Mutations in a minibinder designed against CheY

The target is the chemotaxis protein CheY from Rhodospirillales: MNVLIVEDNINFRRLLRTILTSIHVHDVMESEDGESALDLLRTYPADLVLLDWKMEPMDGLAFMHRLRQGPDSPNPTVPVIMVSGYTDAALIAQARDVGVNEFLAKPISAKSLMTRVIAVIDSPRPFVKSGRYYGPDRRRKQVPLKESERRNRS

The starting design is a 66-residue minibinder: SITIEDLLRVFKRLVLLFDLSPETKRKAREAIKRLEEANPGDPDYPEIVSELERVQDEVIAEILSN

In silico complex, binder last:
């Protein structure tokens, strides 16, 4: 399993890598921003992306637009877990609309990260295109995430 | 599914690989020892696991504050 971490904070990248290797995910690449992440995805066969939503110069929203809908996207169907300290319903809906697969609220725990990674591996969703949407199928099994439930797990 | 062994492995690696205050290290080692000495059938086992998870969250918070 090949995981790409997109996160500008070195301590957070080291933490994420340490948790992943503890559950036997040893093929891990790191990128500090969305632009270099898109570049790396051209040659790195990622099975999963952990994406810090708030980044510069390219934020998570811009990254997802380039990834899912860009004409030269290197891996338009790769599963993405969005990591964010902002968990209101509007943000979650926006993330789903641009094709984010799963959401992980900050502050993270080892358990919350491991649970999300395993969920994406064990229950992959097929991709669909509907109007301007291009992303994982969300029509019959998607339940809006409750903000309090996500925060109470951390 | 996440096992207790997975949680212990993560926690031990966090304590080993990151610079933590001596107080945080002692608290983490105590939580690990308490869980390792516990029997899964004991009535307080869920509380022992919950305490380990709580201390692990404290360790992560310290890592990210540096």
């Amino acid at each position: 399993m090949n995981v790409l971490i997109v996160e500008d904070n070195i301590n957070f990248r080291r933490l994420l890598r340490t948790i992943l290797t503890s559950i036997h995910v040893h093929d891990v690449m790191e990128s500090e921003d969305g632009e270099s992440a898109l570049d790396l995805l051209r040659t790195y066969p990622a099975d999963l992306v952990l994406l810090d939503w708030k980044m510069e110069p390219m934020d998570g929203l811009a990254f997802m637009h380039r990834l899912r809908q860009g004409p030269d996207s290197p891996n338009p169907t790769v599963p993405v877990i969005m990591v964010s300290g902002y968990t209101d319903a509007a943000l979650i809906a926006q993330a789903r609309d641009v094709g984010v697969n799963e959401f992980l609220a900050k502050p993270i725990s080892a358990k919350s990260l491991m649970t999300r990674v395993i969920a994406v591996i064990d229950s992959p969703r097929p991709f669909v295109k509907s109007g301007r949407y291009y992303g994982p199928d969300r029509r019959r099994k998607q339940v809006p995430l409750k903000e309090s439930e996500r925060r109470n797990r951390s | 599914s996440i096992t207790i062994e997975d949680l212990l492995r993560v926690f031990k690696r966090l304590v080993l690989l990151f610079d933590l205050s001596p107080e945080t290290k002692r608290k983490a080692r105590e939580a690990i020892k308490r869980l390792e000495e516990a029997n899964p059938g004991d009535p307080d086992y869920p509380e022992i696991v919950s305490e380990l998870e709580r201390v692990q969250d404290e360790v992560i918070a310290e890592i990210l504050s540096n």

The site on CheY is mostly helical and has two parts, one running from Asn11 to His24 and the other from Ile108 to Ile118. It offers nonpolar side chains such as Leu15, Ile19 and Met114, the hydroxyl groups of Thr18, Thr21 and Ser22, and the positive charges of Arg14 and Lys111. The binder meets it with helices 1 and 3 and nearby loop residues. All structures and binding effects described here are computed predictions, and none has been measured. Each design is made from the running best and compared with it, beginning with the starting sequence.

The first design carries Q56R, and its predicted binding is much weaker. Gln56, in binder helix 3, only grazes the target's Ala110, yet with arginine there the model finds no reliable arrangement of the complex. A longer, positively charged side chain may be unwelcome so close to the target's Lys111.

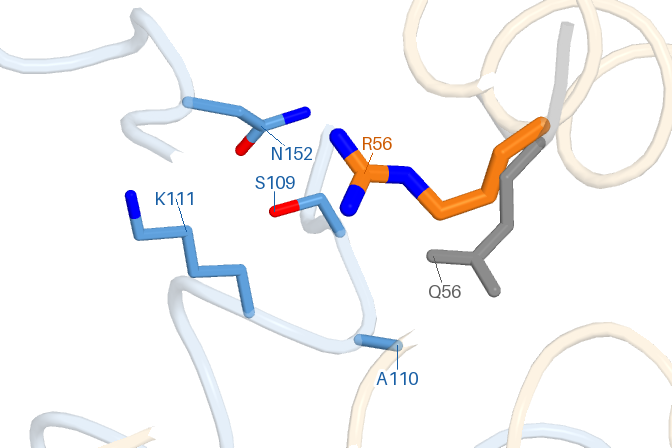
Q56R beside target Ser109, Ala110 and Lys111, with the old side chain in gray, the new one in orange and the target's residues in blue. The close-ups each come from a single predicted structure, whose polar contacts are dashed; the text follows the consensus of the predictions, so the two can differ.

With D6P+R9K, the design is far less likely to bind, by the model. In binder helix 1, Asp6 rests against the target's Ile23, whereas Pro6 meets Met114. Lys9 still lies against the target's Ser22 but lacks the hydrogen bond that Arg9 makes to its backbone. Binder Leu7 and Val10 pick up contacts without rescuing the design. Proline has no amide hydrogen and may disturb the helix, although the two mutations are not separated here.

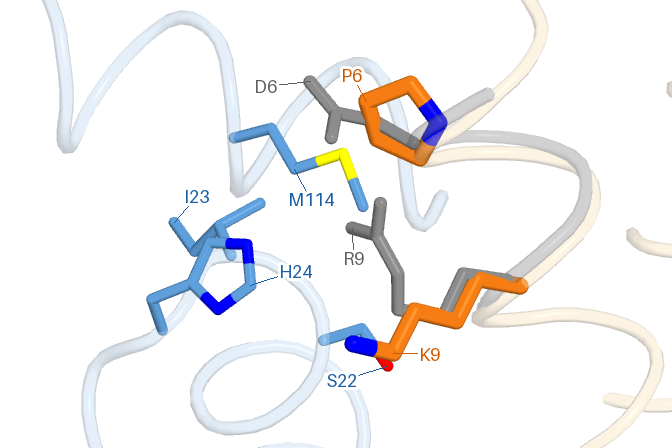
D6P+R9K with target Ser22, Ile23, His24 and Met114.

D57K also makes predicted binding much weaker. Asp57 of binder helix 3 has only marginal contact with the target's Ser109, while the lysine reaches Pro107. Binder Val10 trades the target's Met114 for Ile19, and Gln56 gains a hydrogen bond to the backbone of target Ala110. These changes do not explain the loss, though reversing a charge near the target's Lys111 could contribute.

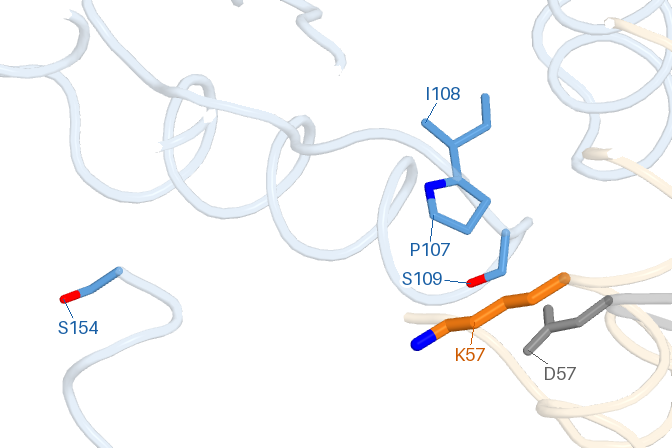
D57K with target Pro107, Ile108 and Ser109.

The Q56A design is far inferior by the score. Alanine gives up the glutamine's light touch on target Ala110 and holds no lasting contact, while binder Ile63 settles against target Leu15. The penalty is large for so small a visible change. Since both arginine and alanine fare poorly, position 56 may need a polar side chain of roughly glutamine's length.

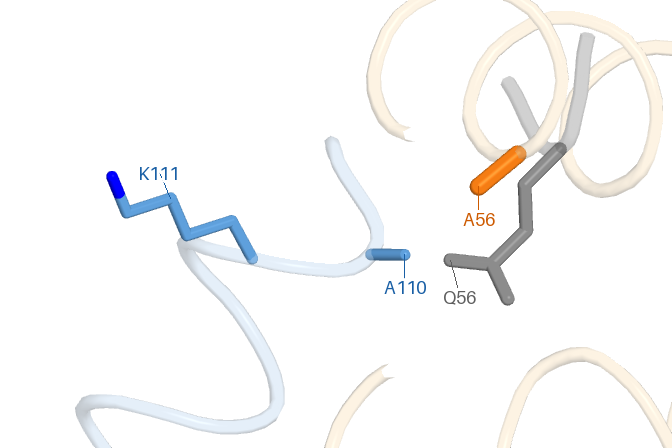
Q56A with target Ala110 and Lys111.

For D6H+L14I+N66S, predicted binding is much weaker. His6 loses the aspartate's contact with target Ile23, and Ile14 in helix 1 lies against target Leu15, where the leucine met Thr18. At the binder's C-terminus, Ser66 only brushes the target's Asn11, to which Asn66 made a backbone hydrogen bond. Binder Arg13 also loses its hydrogen bond to target Thr21, while Val10 gains contact with target Ile19. The lost contacts may add up, but no single mutation can be blamed.

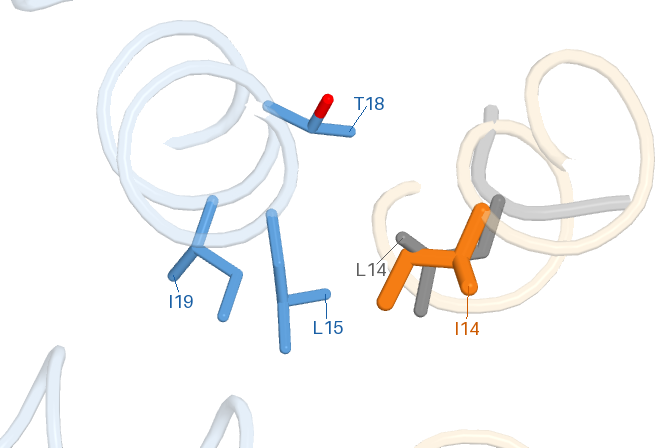
L14I, one of this design's three mutations, with target Leu15, Thr18 and Ile19.

The model rates I60K+I63E+N66Q as much less likely to bind. In the running best, binder Ile60 sits against the target's Leu15 and Ser109, Ile63 lies at the edge of target Asn11 and Leu15, and Asn66 bonds to Asn11 through the backbone. The variant cannot be placed with confidence. Putting two charges on the face of helix 3 that covers a target leucine is a plausible cause, because burying charged groups costs them their water.

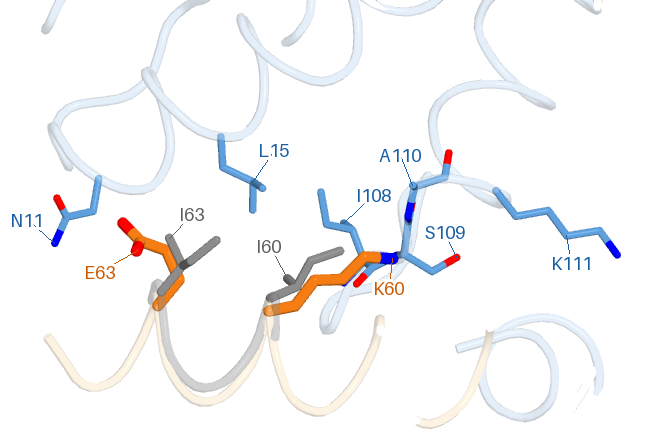
I60K and I63E, laid onto the earlier design's pose, with target Asn11, Leu15, Ser109 and Ala110.

V10I+I60M gives a design that is far inferior by the score. Binder Val10 contacts the target's Ser22, Ala110 and Met114; isoleucine drops Met114 and adds Ile19 and Ile23. Met60 keeps the contacts of Ile60 and also reaches target Ile108. Meanwhile, binder Ile2 loses the target's Lys111 and Thr115. The new side chains touch more of the target but may hold the binder's N-terminal end away from it.

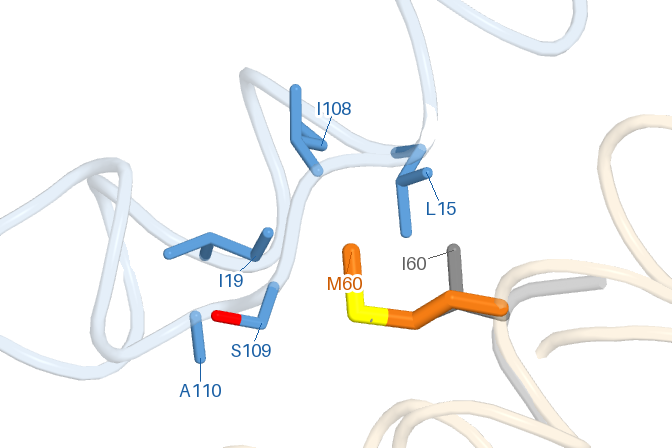
I60M, from V10I+I60M, with target Leu15, Ile19, Ile108 and Ser109.

Predicted binding falls sharply with F18R. Phe18, in the loop after binder helix 1, lies against the target's Arg14 and Thr18, and the arginine variant yields no dependable pose. An aromatic ring can pack along an arginine side chain, whereas this mutation removes the ring and probably brings two positive charges together.

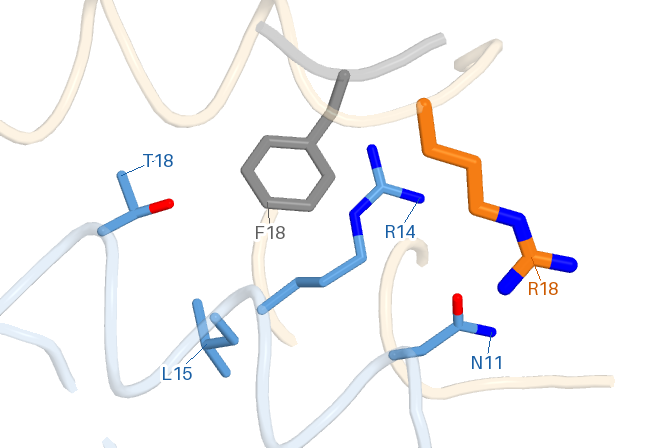
F18R with target Asn11, Arg14, Leu15 and Thr18.

R9L leaves predicted binding about the same. Leucine keeps the contact with target Ser22 but cannot make the arginine's hydrogen bond to its backbone, and binder Asp6 loses target Ile23. That hydrogen bond therefore seems dispensable, which points toward proline as the problem in D6P+R9K without establishing it. The starting design remains the running best.

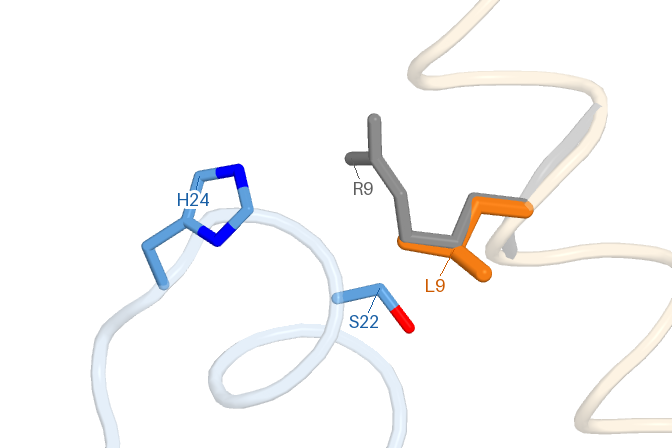
R9L with target Ser22 and His24.

The F18E design is much less likely to bind, by the model. Glu18 forms a salt bridge with the target's Arg14 in place of the ring's packing against Arg14 and Thr18. Binder Leu17 loses its backbone hydrogen bond to that arginine, and Asp6 loses target Ile23, although Ile63 gains target Leu15. With either charge faring badly at position 18, the ring's packing appears to be worth more than an ion pair.

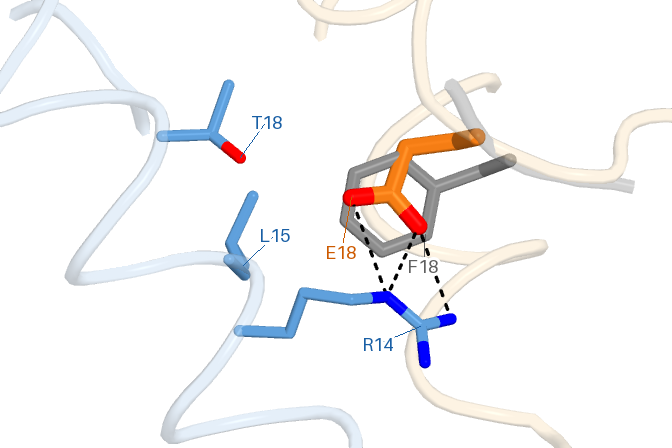
F18E with target Arg14, Leu15 and Thr18.

With V10A+R13K+L14M, predicted binding is stronger, and this design becomes the running best. All three positions are in binder helix 1. Ala10 only skims the three target residues that valine packed against. Lys13 keeps the arginine's hydrogen bond to target Thr21, adds one to its backbone, and rests on Thr18. Met14 moves from the target's Thr18 to its nonpolar Leu15 and Ile19. Binder Asp6 gains target Met114, and Leu7 gains target Ala110 and Lys111. A smaller residue at 10 and a flexible one at 14 may let the helix seat better, but the credit belongs to the three together.

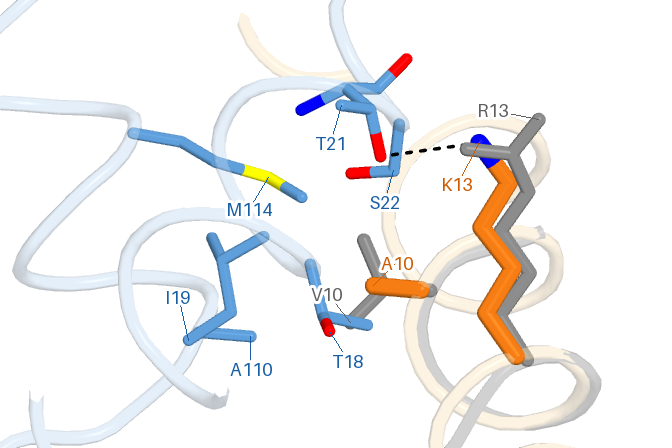
V10A and R13K with target Thr18, Ile19, Thr21, Ser22, Ala110 and Met114.

On this new background, F18W+Q56F is far inferior by the score. Binder Phe18 now contacts the target's Leu15 as well as Arg14 and Thr18, and Gln56 still just reaches target Ala110. With both replaced, the model settles on no trustworthy complex. Tryptophan may be too large for the phenylalanine's place, or position 56 may not accept a nonpolar ring; either could account for the result.

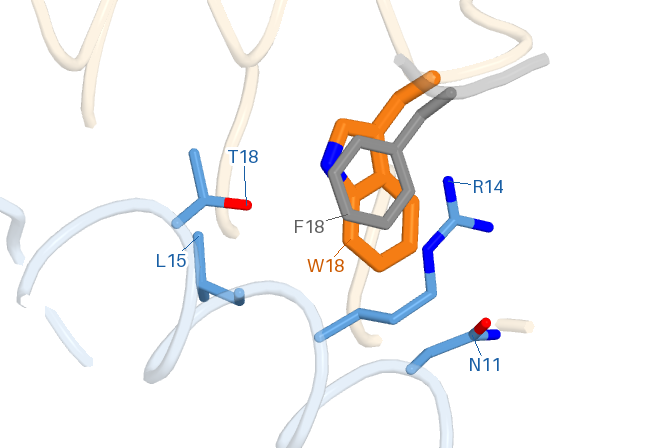
F18W, from F18W+Q56F, with target Asn11, Arg14, Leu15 and Thr18.

S1E is about as likely to bind as the running best, by the model, and is not carried forward. Serine and glutamate at the binder's N-terminus both make only glancing contact with the target's Ile118, so the position seems to contribute little.

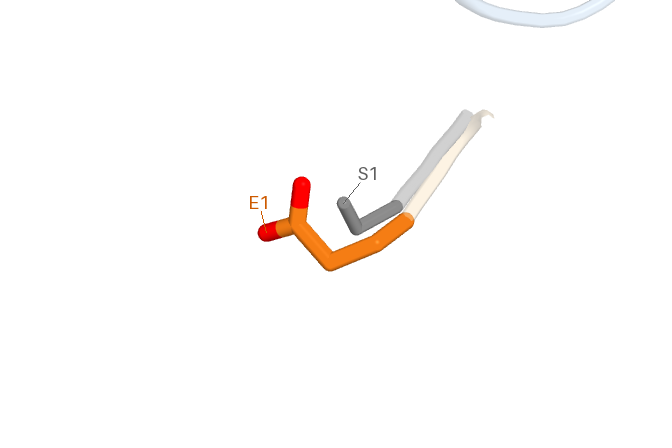
S1E, with no target residue close enough to be drawn.

Predicted binding is weaker for D57E+I60M. Glu57 keeps the negative charge and lies against target Ser109, which the aspartate hardly reached. Met60 again adds target Ile108 to Leu15 and Ser109. The added contacts do not explain the decline, although longer side chains on helix 3 may fit less well or lose more freedom on binding.

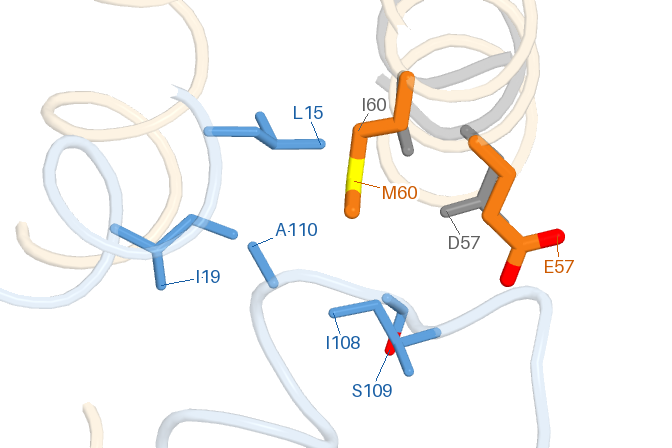
D57E+I60M with target Leu15, Ile19, Ile108, Ser109 and Ala110.

L17E makes the design superior by the score, and it becomes the running best. At the end of binder helix 1, Glu17 keeps the leucine's backbone hydrogen bond to target Arg14 and adds a hydrogen bond to target Thr18. Binder Lys13 gives up a hydrogen bond to target Thr21. The gain comes from this single mutation, probably because a carboxylate suits the threonine hydroxyl and the nearby positive charge while leaving the binder's Phe18 in place.

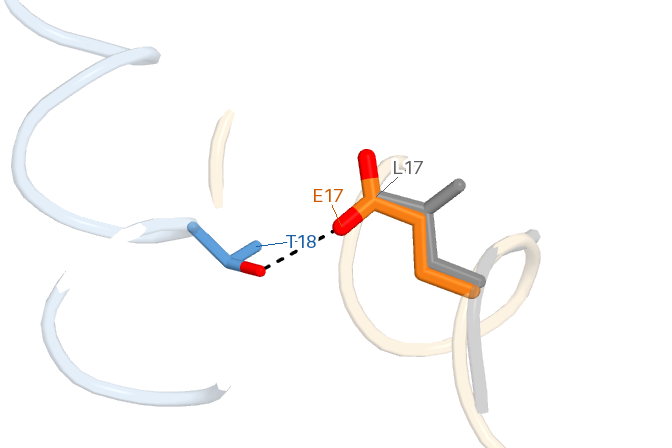
L17E with target Thr18.

The L7P+I60M design has much weaker predicted binding. In the running best, binder Leu7 covers the target's Ala110 and Lys111, and Ile60 contacts target Leu15 and Ser109. The variant has no well-defined pose. Proline could both disrupt helix 1 and remove the leucine's packing. Met60 has now appeared in three inferior designs, though never alone.

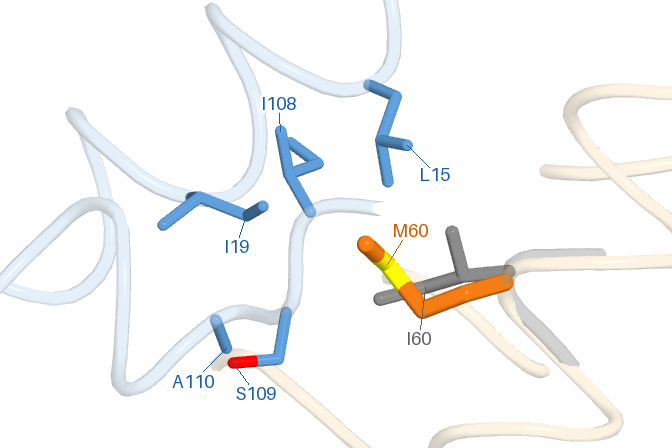
I60M, from L7P+I60M, laid onto the earlier design's pose with target Leu15, Ile19, Ile108 and Ser109.

With I2V+Q56E, the design is more likely to bind, by the model, and becomes the running best. Val2, in the binder's N-terminal loop, keeps the isoleucine's contacts with target Met114 and Thr115. Glu56 makes a hydrogen bond to the backbone of target Ala110, whereas glutamine only grazed Ala110 and Lys111. Binder Glu53 loses its salt bridge to target Lys111, and Ile60 loses target Ser109. Glutamate retains glutamine's length and can accept a hydrogen bond from a backbone amide, which fits the earlier results at position 56, but its effect is not separated from that of I2V.

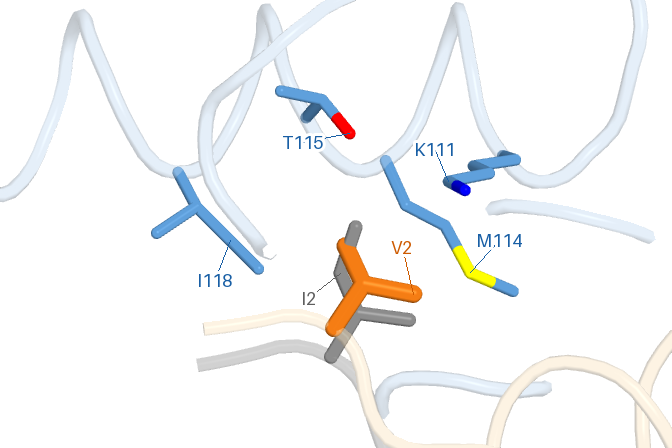
I2V, from I2V+Q56E, with target Lys111, Met114, Thr115 and Ile118.

The best design overall carries I2V+V10A+R13K+L14M+L17E+Q56E. Its interface is modelled with confidence, and its predicted binding is much stronger than that of the starting design.

Its sequence is: SVTIEDLLRAFKKMVLEFDLSPETKRKAREAIKRLEEANPGDPDYPEIVSELERVEDEVIAEILSN

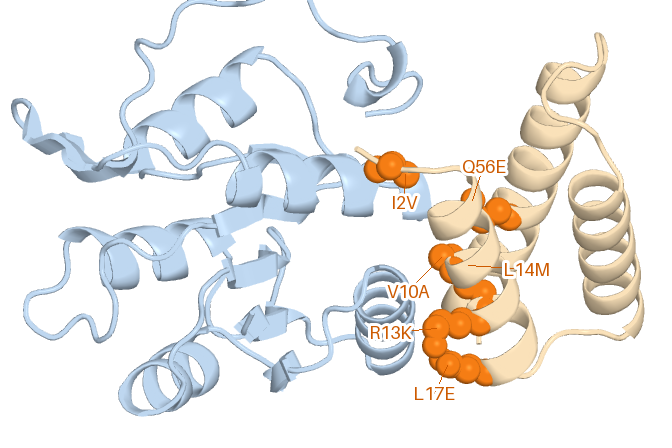
The whole final complex, with the target in pale blue, the binder in pale orange and the side chains that differ from the start as orange spheres.

The predictions favor a binder that surrounds the target's Leu15 with nonpolar side chains, here Met14, Phe18, Ile60, Ile63 and Leu64. Met14 also reaches target Ile19, Leu64 covers target Phe12, and Phe18 lies against target Arg14 and Thr18. On the other part of the site, binder Val2 meets target Met114 and Thr115, Asp6 meets target Ile23 and Met114, and Leu7 covers target Ala110 and Lys111. The favored helix 1 combines a small residue at 10 with methionine at 14 and a lysine at 13 that rests on target Thr18 and Ser22. Glutamates suit binder position 17, bonding to target Thr18, and apparently position 56, bonding to the backbone of target Ala110. Binder positions 1 and 9 each tolerate the one single mutation tried.

The predictions disfavor either charge at binder position 18, a positive charge at 56 or 57, and alanine at 56. On evidence from combined mutations only, they also argue against proline in helix 1, extra bulk at 10 or 18, methionine at 60, and charges on the face of helix 3 that covers the target's Leu15.